# Swaps in a nanobody against ribosomal protein uS10

The target is bacterial small ribosomal subunit protein uS10.

Target sequence: MSPKKDVEKNKIRLKIKSYDHRLIDTSTKQIIDTAQRNGAEVVGPIPLPTEIRRYTVNRSTFVHKDSRDQFEMRVHKRLVEILNPDQKIVESLSNLNLPSGVEVEIKLI

Starting nanobody, numbered sequentially along the chain: QVQLVESGGGLVQAGGSLRLSCAASGSTSNIVIRGWYRQAPGKQRELVAAIDTDGITIYGDFVKGRFTISRGNAKNTVYLQMNSLSVEDTAVYYCAALVRISPNQFALYWGQGTQVTVSS

Here is the predicted structure of the unmutated complex.
Amino acid sequence: MSPKKDVEKNKIRLKIKSYDHRLIDTSTKQIIDTAQRNGAEVVGPIPLPTEIRRYTVNRSTFVHKDSRDQFEMRVHKRLVEILNPDQKIVESLSNLNLPSGVEVEIKLI
Amino acid sequence: QVQLVESGGGLVQAGGSLRLSCAASGSTSNIVIRGWYRQAPGKQRELVAAIDTDGITIYGDFVKGRFTISRGNAKNTVYLQMNSLSVEDTAVYYCAALVRISPNQFALYWGQGTQVTVSS
């Protein structure tokens, strides 16, 4: 018997982002359900720290007094890992119909 | 928007080697994962190997170290080096690309396939 070195499990890592916490929870559930329906083992969802983006907009013309237009946008983030993906998992990910306002990043691990 | 063209298939004796190539054209900067699948007659299509934009790879269980996926220097071509081939590796091999269409949508593109036949 020829033992191979300890091989880490193949994983697909998905980072899901949205400004809308309801959309991210629904979309994350849809991703997990799809992976599990296709027989994959899933780790997560792991909530990642919420990113706060603050914007100051200075228009040079005709601004209101004290109108340094400042606003915050909150980016909610979730991490999902799919373990030992098979041939059906990648196809199912391409068929996901996620709502606009959700961003997904896919990497192999 | 992405076109994939496989080459390098053919007839080879058991124990032999082949190298498959997959050239991509079109909007290739949006490809997030490239891969190879295979389908033997009467069987389901199965993953052979995949590689992401960072060069991380995964392989189907049946590969058992015999195959290696890699990218060319220009990154528009991926290769599948297949060594120690057996009759059970006989199949049509398909190149695939998972492409980001929008922040929330992906599309999976396939090549036309290239036949690999391993004879005893």

All structures and binding effects here are computed estimates that experiments would have to confirm.

## Round 1: Asp54Gly, Pro103Gln, Phe106Arg

Do Asp54Gly, Pro103Gln and Phe106Arg together enhance, reduce or preserve affinity?

Result: Predicted affinity is greatly reduced, so the starting nanobody remains the parent sequence. In the binder's CDR2 loop, Asp54 forms a salt bridge with target Lys107. In CDR3, Pro103 rests on target Glu103 and shares a backbone hydrogen bond with Val104, while Phe106 covers target Val104 and Ile106. The variant cannot be placed reliably, and no single swap can be blamed.

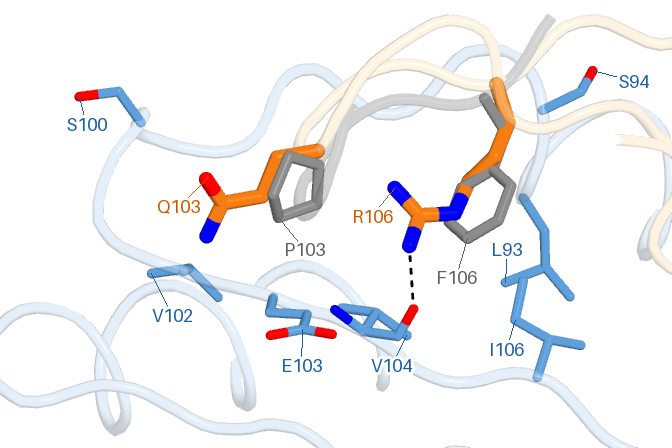
Phe106Arg and Pro103Gln near target Glu103, Val104 and Ile106, with old side chains gray, new ones orange and target residues blue. Here and below, any dashes link polar atoms that lie close in one sampled model; the text follows the consensus of the predictions, so the two can differ.

## Round 2: Leu98Phe

A quick check on Leu98Phe in CDR3: gain, loss or wash?

Result: A predicted wash, and the parent sequence stays. The leucine touches target Ser94, whereas the larger ring also reaches Val90, Leu93 and Ile106. The contacts do not explain why this wider coverage brings no benefit.

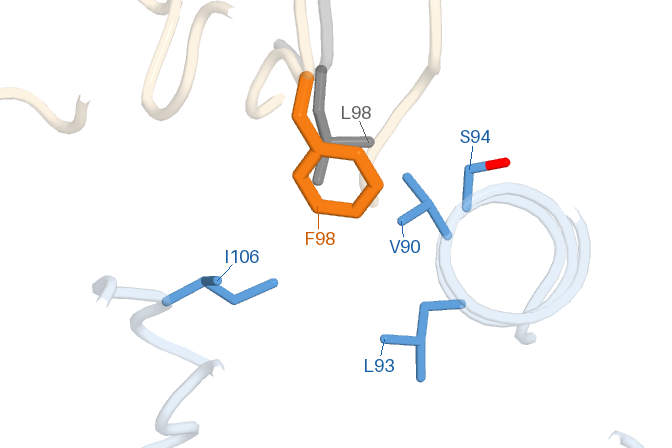
Leu98Phe beside target Val90, Leu93, Ser94 and Ile106.

## Round 3: Arg100Tyr

Is the Arg100Tyr variant expected to keep, gain or lose binding?

Result: It is likely to lose binding, so arginine stays. This CDR3 arginine hydrogen-bonds to the backbone of target Val104, while tyrosine only grazes Glu103 and Val104. Losing that bond probably outweighs a new contact between binder Asn104 and target Leu98.

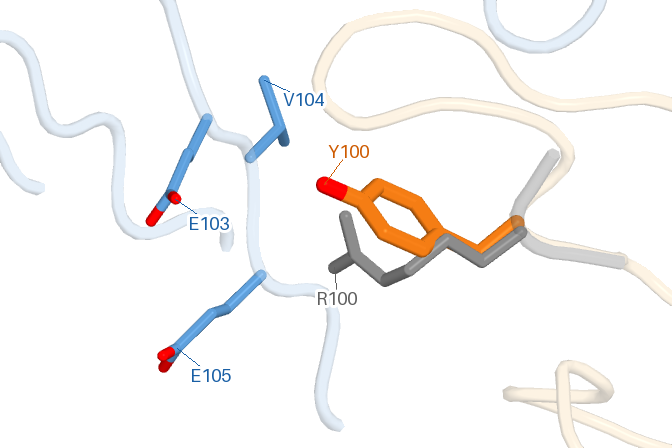
Arg100Tyr beside target Glu103, Val104 and Glu105.

## Round 4: Ile33Glu, Ile56Leu, Asn104Met

Do Ile33Glu, Ile56Leu and Asn104Met leave binding unchanged?

Result: No, predicted binding falls sharply, and the swaps are dropped. In the parent sequence, Ile33 in CDR1 and Ile56 in CDR2 both lie against target Leu108, and Asn104 in CDR3 bonds to the target backbone at Leu98 and Pro99. No dependable complex emerges. A charge beside a hydrophobic residue could be costly, as could losing asparagine's hydrogen bonds.

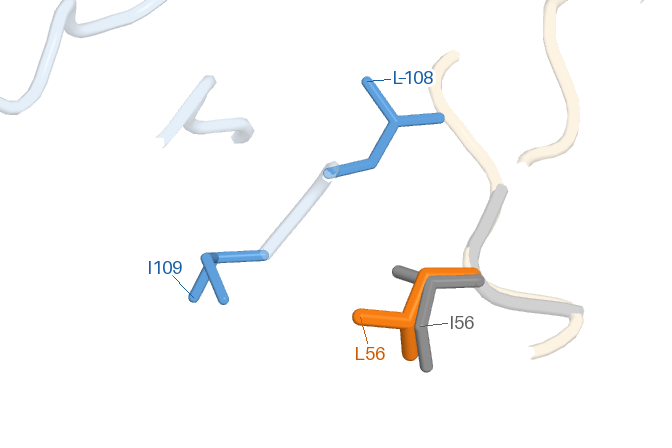
Ile56Leu, overlaid on the earlier pose, near target Leu108 and Ile109.

## Round 5: Ile58Asn

What is the binding consequence of Ile58Asn in CDR2?

Result: Predicted binding is enhanced, and this variant becomes the parent sequence. Asparagine keeps isoleucine's contacts with target Asn10 and Leu108 and adds a hydrogen bond to the backbone of Lys11. Its amide offers a polar partner that isoleucine cannot, which plausibly explains the gain. Binder Leu98 also settles against target Ile106.

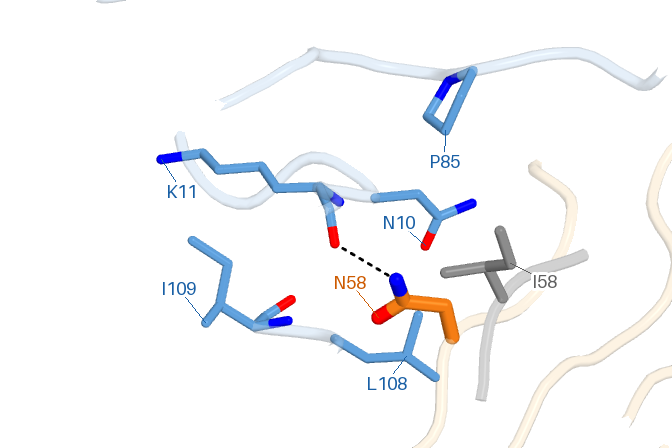
Ile58Asn beside target Asn10, Lys11 and Leu108.

## Round 6: Asp52Met, Asn58Tyr, Ala107Met

Is the combination of Asp52Met, Asn58Tyr and Ala107Met affinity-enhancing, affinity-reducing or neutral?

Result: It is modelled as strongly affinity-reducing and is set aside. In CDR2, Asp52 and Asn58 bond to the target backbone at Leu108 and Lys11 respectively, while Ala107 in CDR3 brushes target Ser94. The variant has no trustworthy placement. Its bulkier side chains may disrupt those bonds, but their effects cannot be separated.

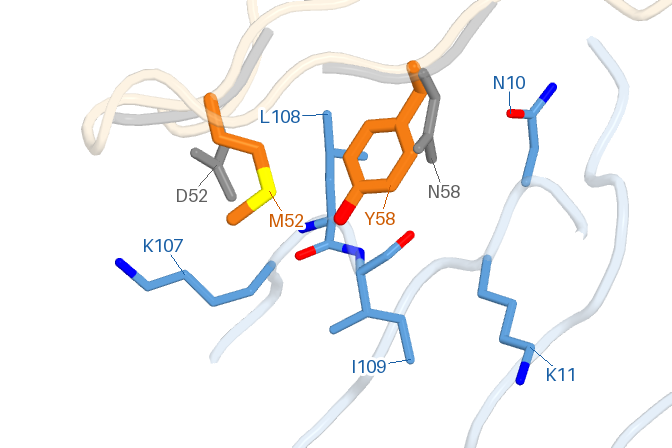
Asn58Tyr and Asp52Met, overlaid on the earlier pose, near target Asn10, Lys11 and Leu108.

## Round 7: Ile51Tyr, Leu98Gln, Leu108Phe

Ile51Tyr, Leu98Gln and Leu108Phe together: gain, loss or wash?

Result: A large predicted loss, so none is kept. Beforehand, binder Leu98 meets target Ile106, binder Leu108 meets target Val90 and Glu91, and Ile51 in CDR2 hardly reaches the target. Changing the polarity and shape of the two CDR3 leucines may spoil their fit, although the variant's position is too uncertain to tell.

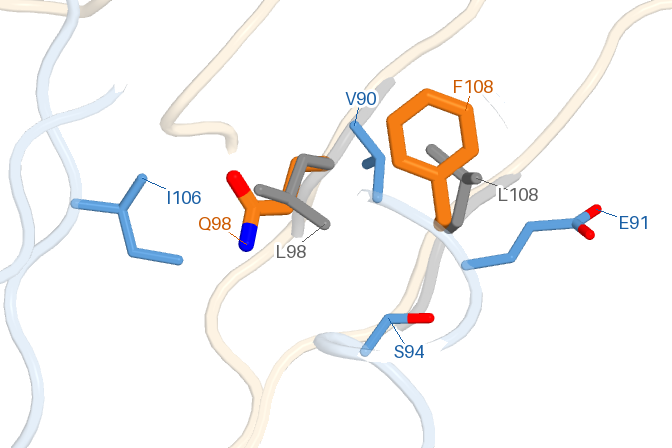
Leu108Phe and Leu98Gln, overlaid on the earlier pose, near target Val90, Glu91 and Ile106.

## Round 8: Ile33Phe

Should Ile33Phe in CDR1 keep, gain or lose binding?

Result: It is expected to gain binding and joins the parent sequence. Isoleucine contacts only target Leu108, but phenylalanine also reaches Ile12 and Val90. The broad ring probably covers this hydrophobic patch more fully. Meanwhile, binder Val32 takes over from binder Leu98 in packing against target Ile106.

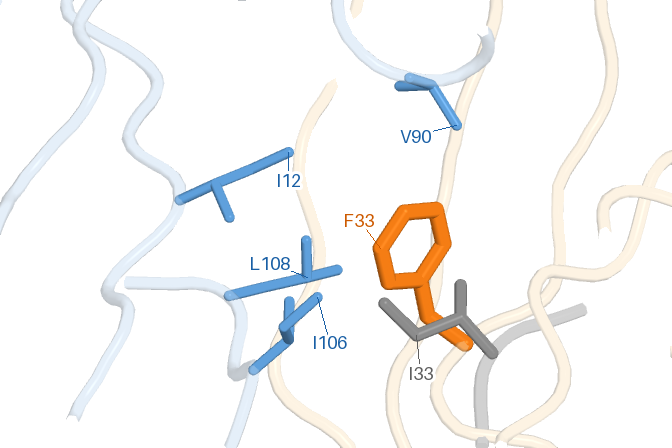
Ile33Phe among target Ile12, Val90, Ile106 and Leu108.

## Round 9: Asn30Gly, Phe33Ile, Asn58Ile

Is binding unchanged by Asn30Gly, Phe33Ile and Asn58Ile?

Result: No, computed binding goes down, and the parent sequence stands. Binder position 33 loses target Ile12 and Val90, position 58 loses its bond to target Lys11, and Val32 leaves target Ile106. Position 30 in CDR1 makes no lasting contact either way, so undoing the two earlier gains is the likeliest cause.

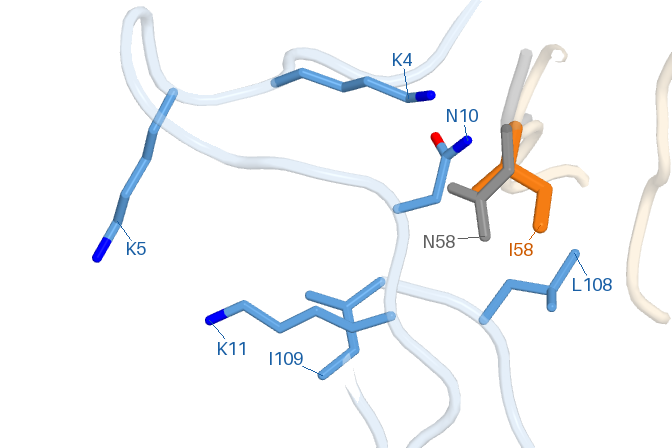
Asn58Ile beside target Asn10, Lys11 and Leu108.

## Round 10: Leu98Trp

In brief, what does Leu98Trp in CDR3 do to binding?

Result: Predicted binding is much reduced, so leucine stays. It now only skims target Val90, Ser94 and Ile106, yet with tryptophan no convincing complex forms. Since phenylalanine is tolerated in the starting nanobody, the larger double ring may exceed the available room, particularly with binder Phe33 on the same patch.

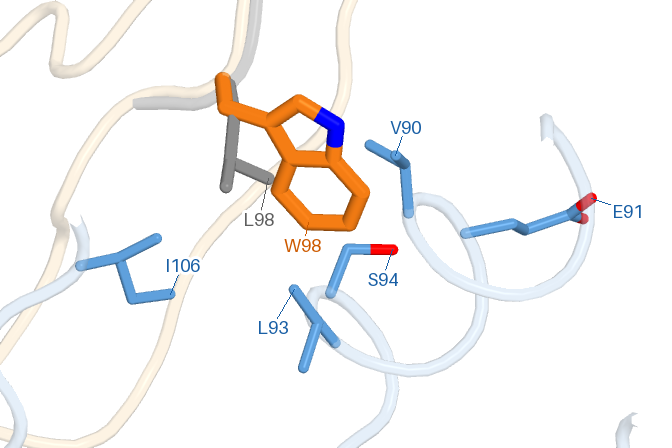
Leu98Trp, overlaid on the earlier pose, near target Val90, Ser94 and Ile106.

## Round 11: Ala107Gly

Does Ala107Gly count as affinity-enhancing, affinity-reducing or neutral?

Result: It is predicted to be neutral and is not carried forward. Either residue at this CDR3 position just brushes target Ser94, suggesting that alanine's methyl group adds little. Binder Leu98 regains its packing against target Ile106 without evident benefit.

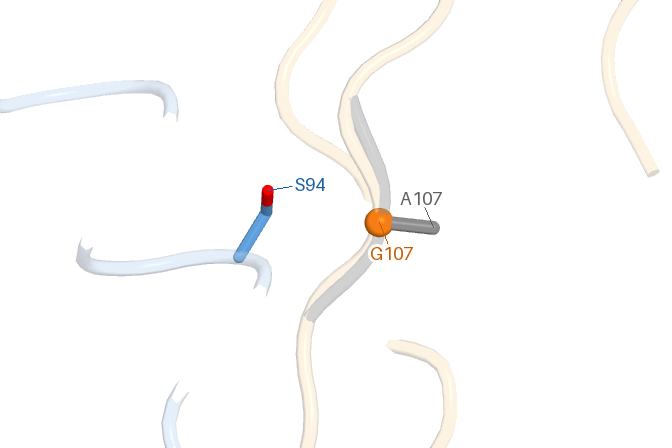
Ala107Gly beside target Ser94.

## Round 12: Arg34Met, Ile56Ser, Gln105Arg

Are Arg34Met, Ile56Ser and Gln105Arg a gain, a loss or a wash?

Result: A predicted gain, and all three enter the parent sequence. The smaller serine at binder position 56 keeps contact with target Leu108 but gives up Ile109. Positions 34 in CDR1 and 105 in CDR3 have no persistent target contact before or after. The contacts do not explain the improvement, and the credit belongs to the set.

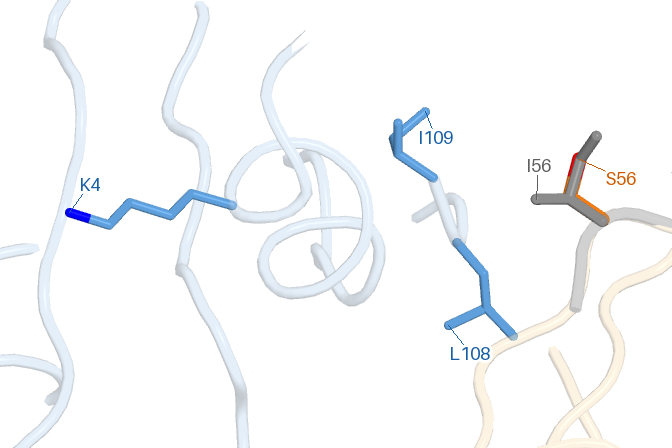
Ile56Ser near target Lys4, Leu108 and Ile109.

## Round 13: Phe33Ile, Ser56Ile, Asn58Ile

Would a variant with Phe33Ile, Ser56Ile and Asn58Ile keep, gain or lose binding?

Result: It is expected to lose a great deal and is discarded. All three isoleucines touch target Leu108, but the ring's contacts with target Val90 and Ile106 vanish, as does the bond to Lys11. Binder Leu98 replaces Val32 against target Ile106. This fits the individual benefits of Phe33 and Asn58, leaving serine's share unknown.

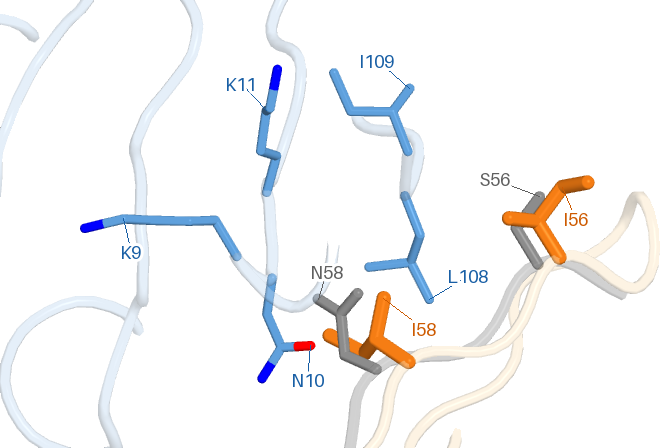
Asn58Ile and Ser56Ile beside target Asn10, Lys11 and Leu108.

## Round 14: Asn104Tyr

Does Asn104Tyr in CDR3 leave binding as it is?

Result: No, modelled binding drops steeply, and asparagine is retained. Its short amide bonds to the backbone of the target loop at Leu98 and Pro99, whereas the tyrosine variant finds no reliable fit. A long, rigid aromatic side chain probably cannot reproduce that close geometry.

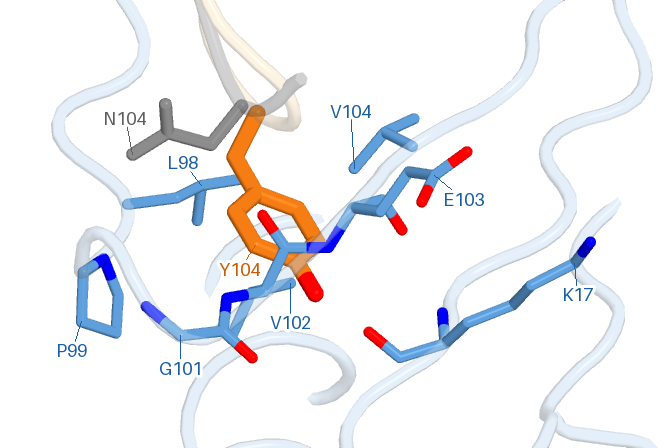
Asn104Tyr, overlaid on the earlier pose, near target Leu98, Pro99 and Val102.

## Round 15: Thr57Ile

How is the effect of Thr57Ile in CDR2 best summarised?

Result: Predicted binding is essentially unaltered, and the parent sequence stays. Threonine makes only glancing contact with target Ile109, and isoleucine makes none consistently. This side chain seems too peripheral for the change in polarity to matter.

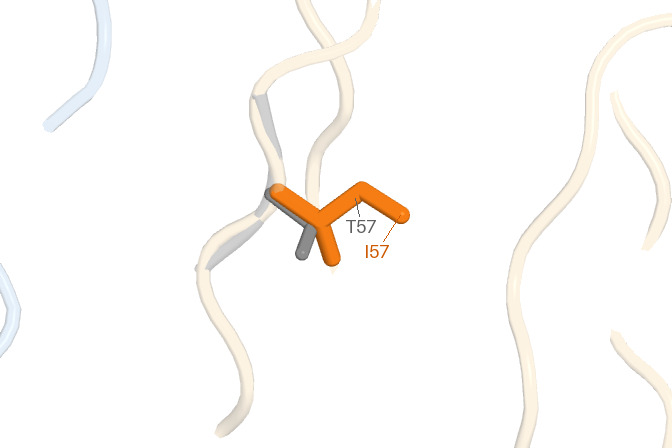
Thr57Ile, with no target residue near enough to draw.

## Round 16: Val32Ala, Ser56Leu, Leu108Pro

Do Val32Ala, Ser56Leu and Leu108Pro raise, lower or preserve affinity?

Result: They greatly lower predicted affinity and are left behind. In the parent sequence, Val32 meets target Ile106, Ser56 meets target Leu108, and binder Leu108 meets target Val90 and Glu91. Alanine offers less hydrophobic surface and proline may distort the CDR3 backbone, but without a credible complex the cause stays open.

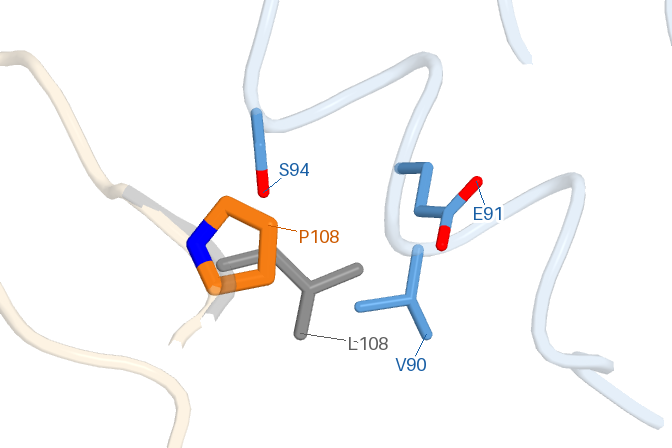
Leu108Pro near target Val90, Glu91 and Ser94.

## Round 17: Met34Arg, Ser56Ile, Asn58Ile

A quick check on Met34Arg, Ser56Ile and Asn58Ile: gain, loss or wash?

Result: A predicted loss, so the parent sequence holds. Binder Ile56 recovers target Ile109, binder Leu98 gains target Leu93 and Ser94, and position 34 still has no stable contact. However, Ile58 cannot make asparagine's bond to target Lys11. That probably contributes, though the swap is not isolated here.

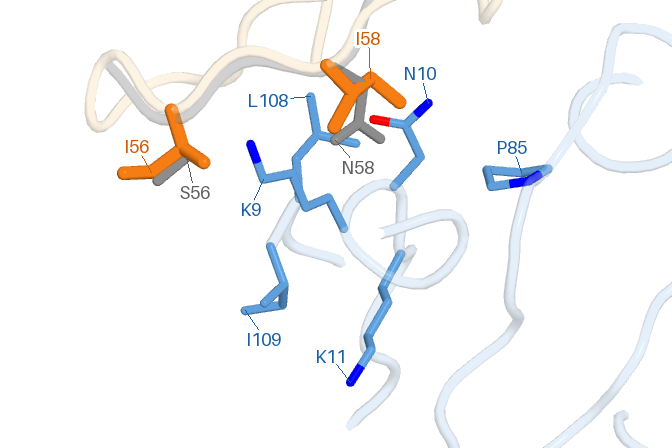
Asn58Ile and Ser56Ile beside target Asn10, Lys11, Leu108 and Ile109.

## The resulting design

The best design comes from round 12. It carries Ile33Phe, Arg34Met, Ile56Ser, Ile58Asn and Gln105Arg, has a confidently modelled interface, and is predicted to bind far better than the starting nanobody.

Final sequence: QVQLVESGGGLVQAGGSLRLSCAASGSTSNIVFMGWYRQAPGKQRELVAAIDTDGSTNYGDFVKGRFTISRGNAKNTVYLQMNSLSVEDTAVYYCAALVRISPNRFALYWGQGTQVTVSS

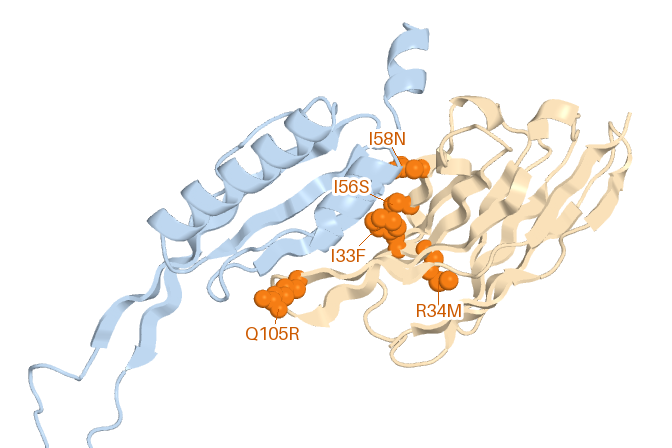
The final complex, with the target pale blue, the binder pale orange and side chains that differ from the start as orange spheres.

## What does this target want from a binder?

The predictions favor polar side chains that hydrogen-bond to the target's backbone. Single swaps support binder Asn58, Arg100 and Asn104 in this role. Binder Asp52 makes a similar bond and Asp54 pairs with target Lys107, though neither is tested alone.

They also favor phenylalanine at binder position 33, over the hydrophobic patch of target Val90, Ile106 and Leu108, with binder Val32, Phe106 and Leu108 adding nonpolar contacts. Binder Met34, Ser56 and Arg105 are favored only as a group.

The predictions argue against trading the backbone-bonding side chains for hydrophobic or aromatic ones, and against tryptophan at binder position 98, where even phenylalanine's extra contact earns nothing.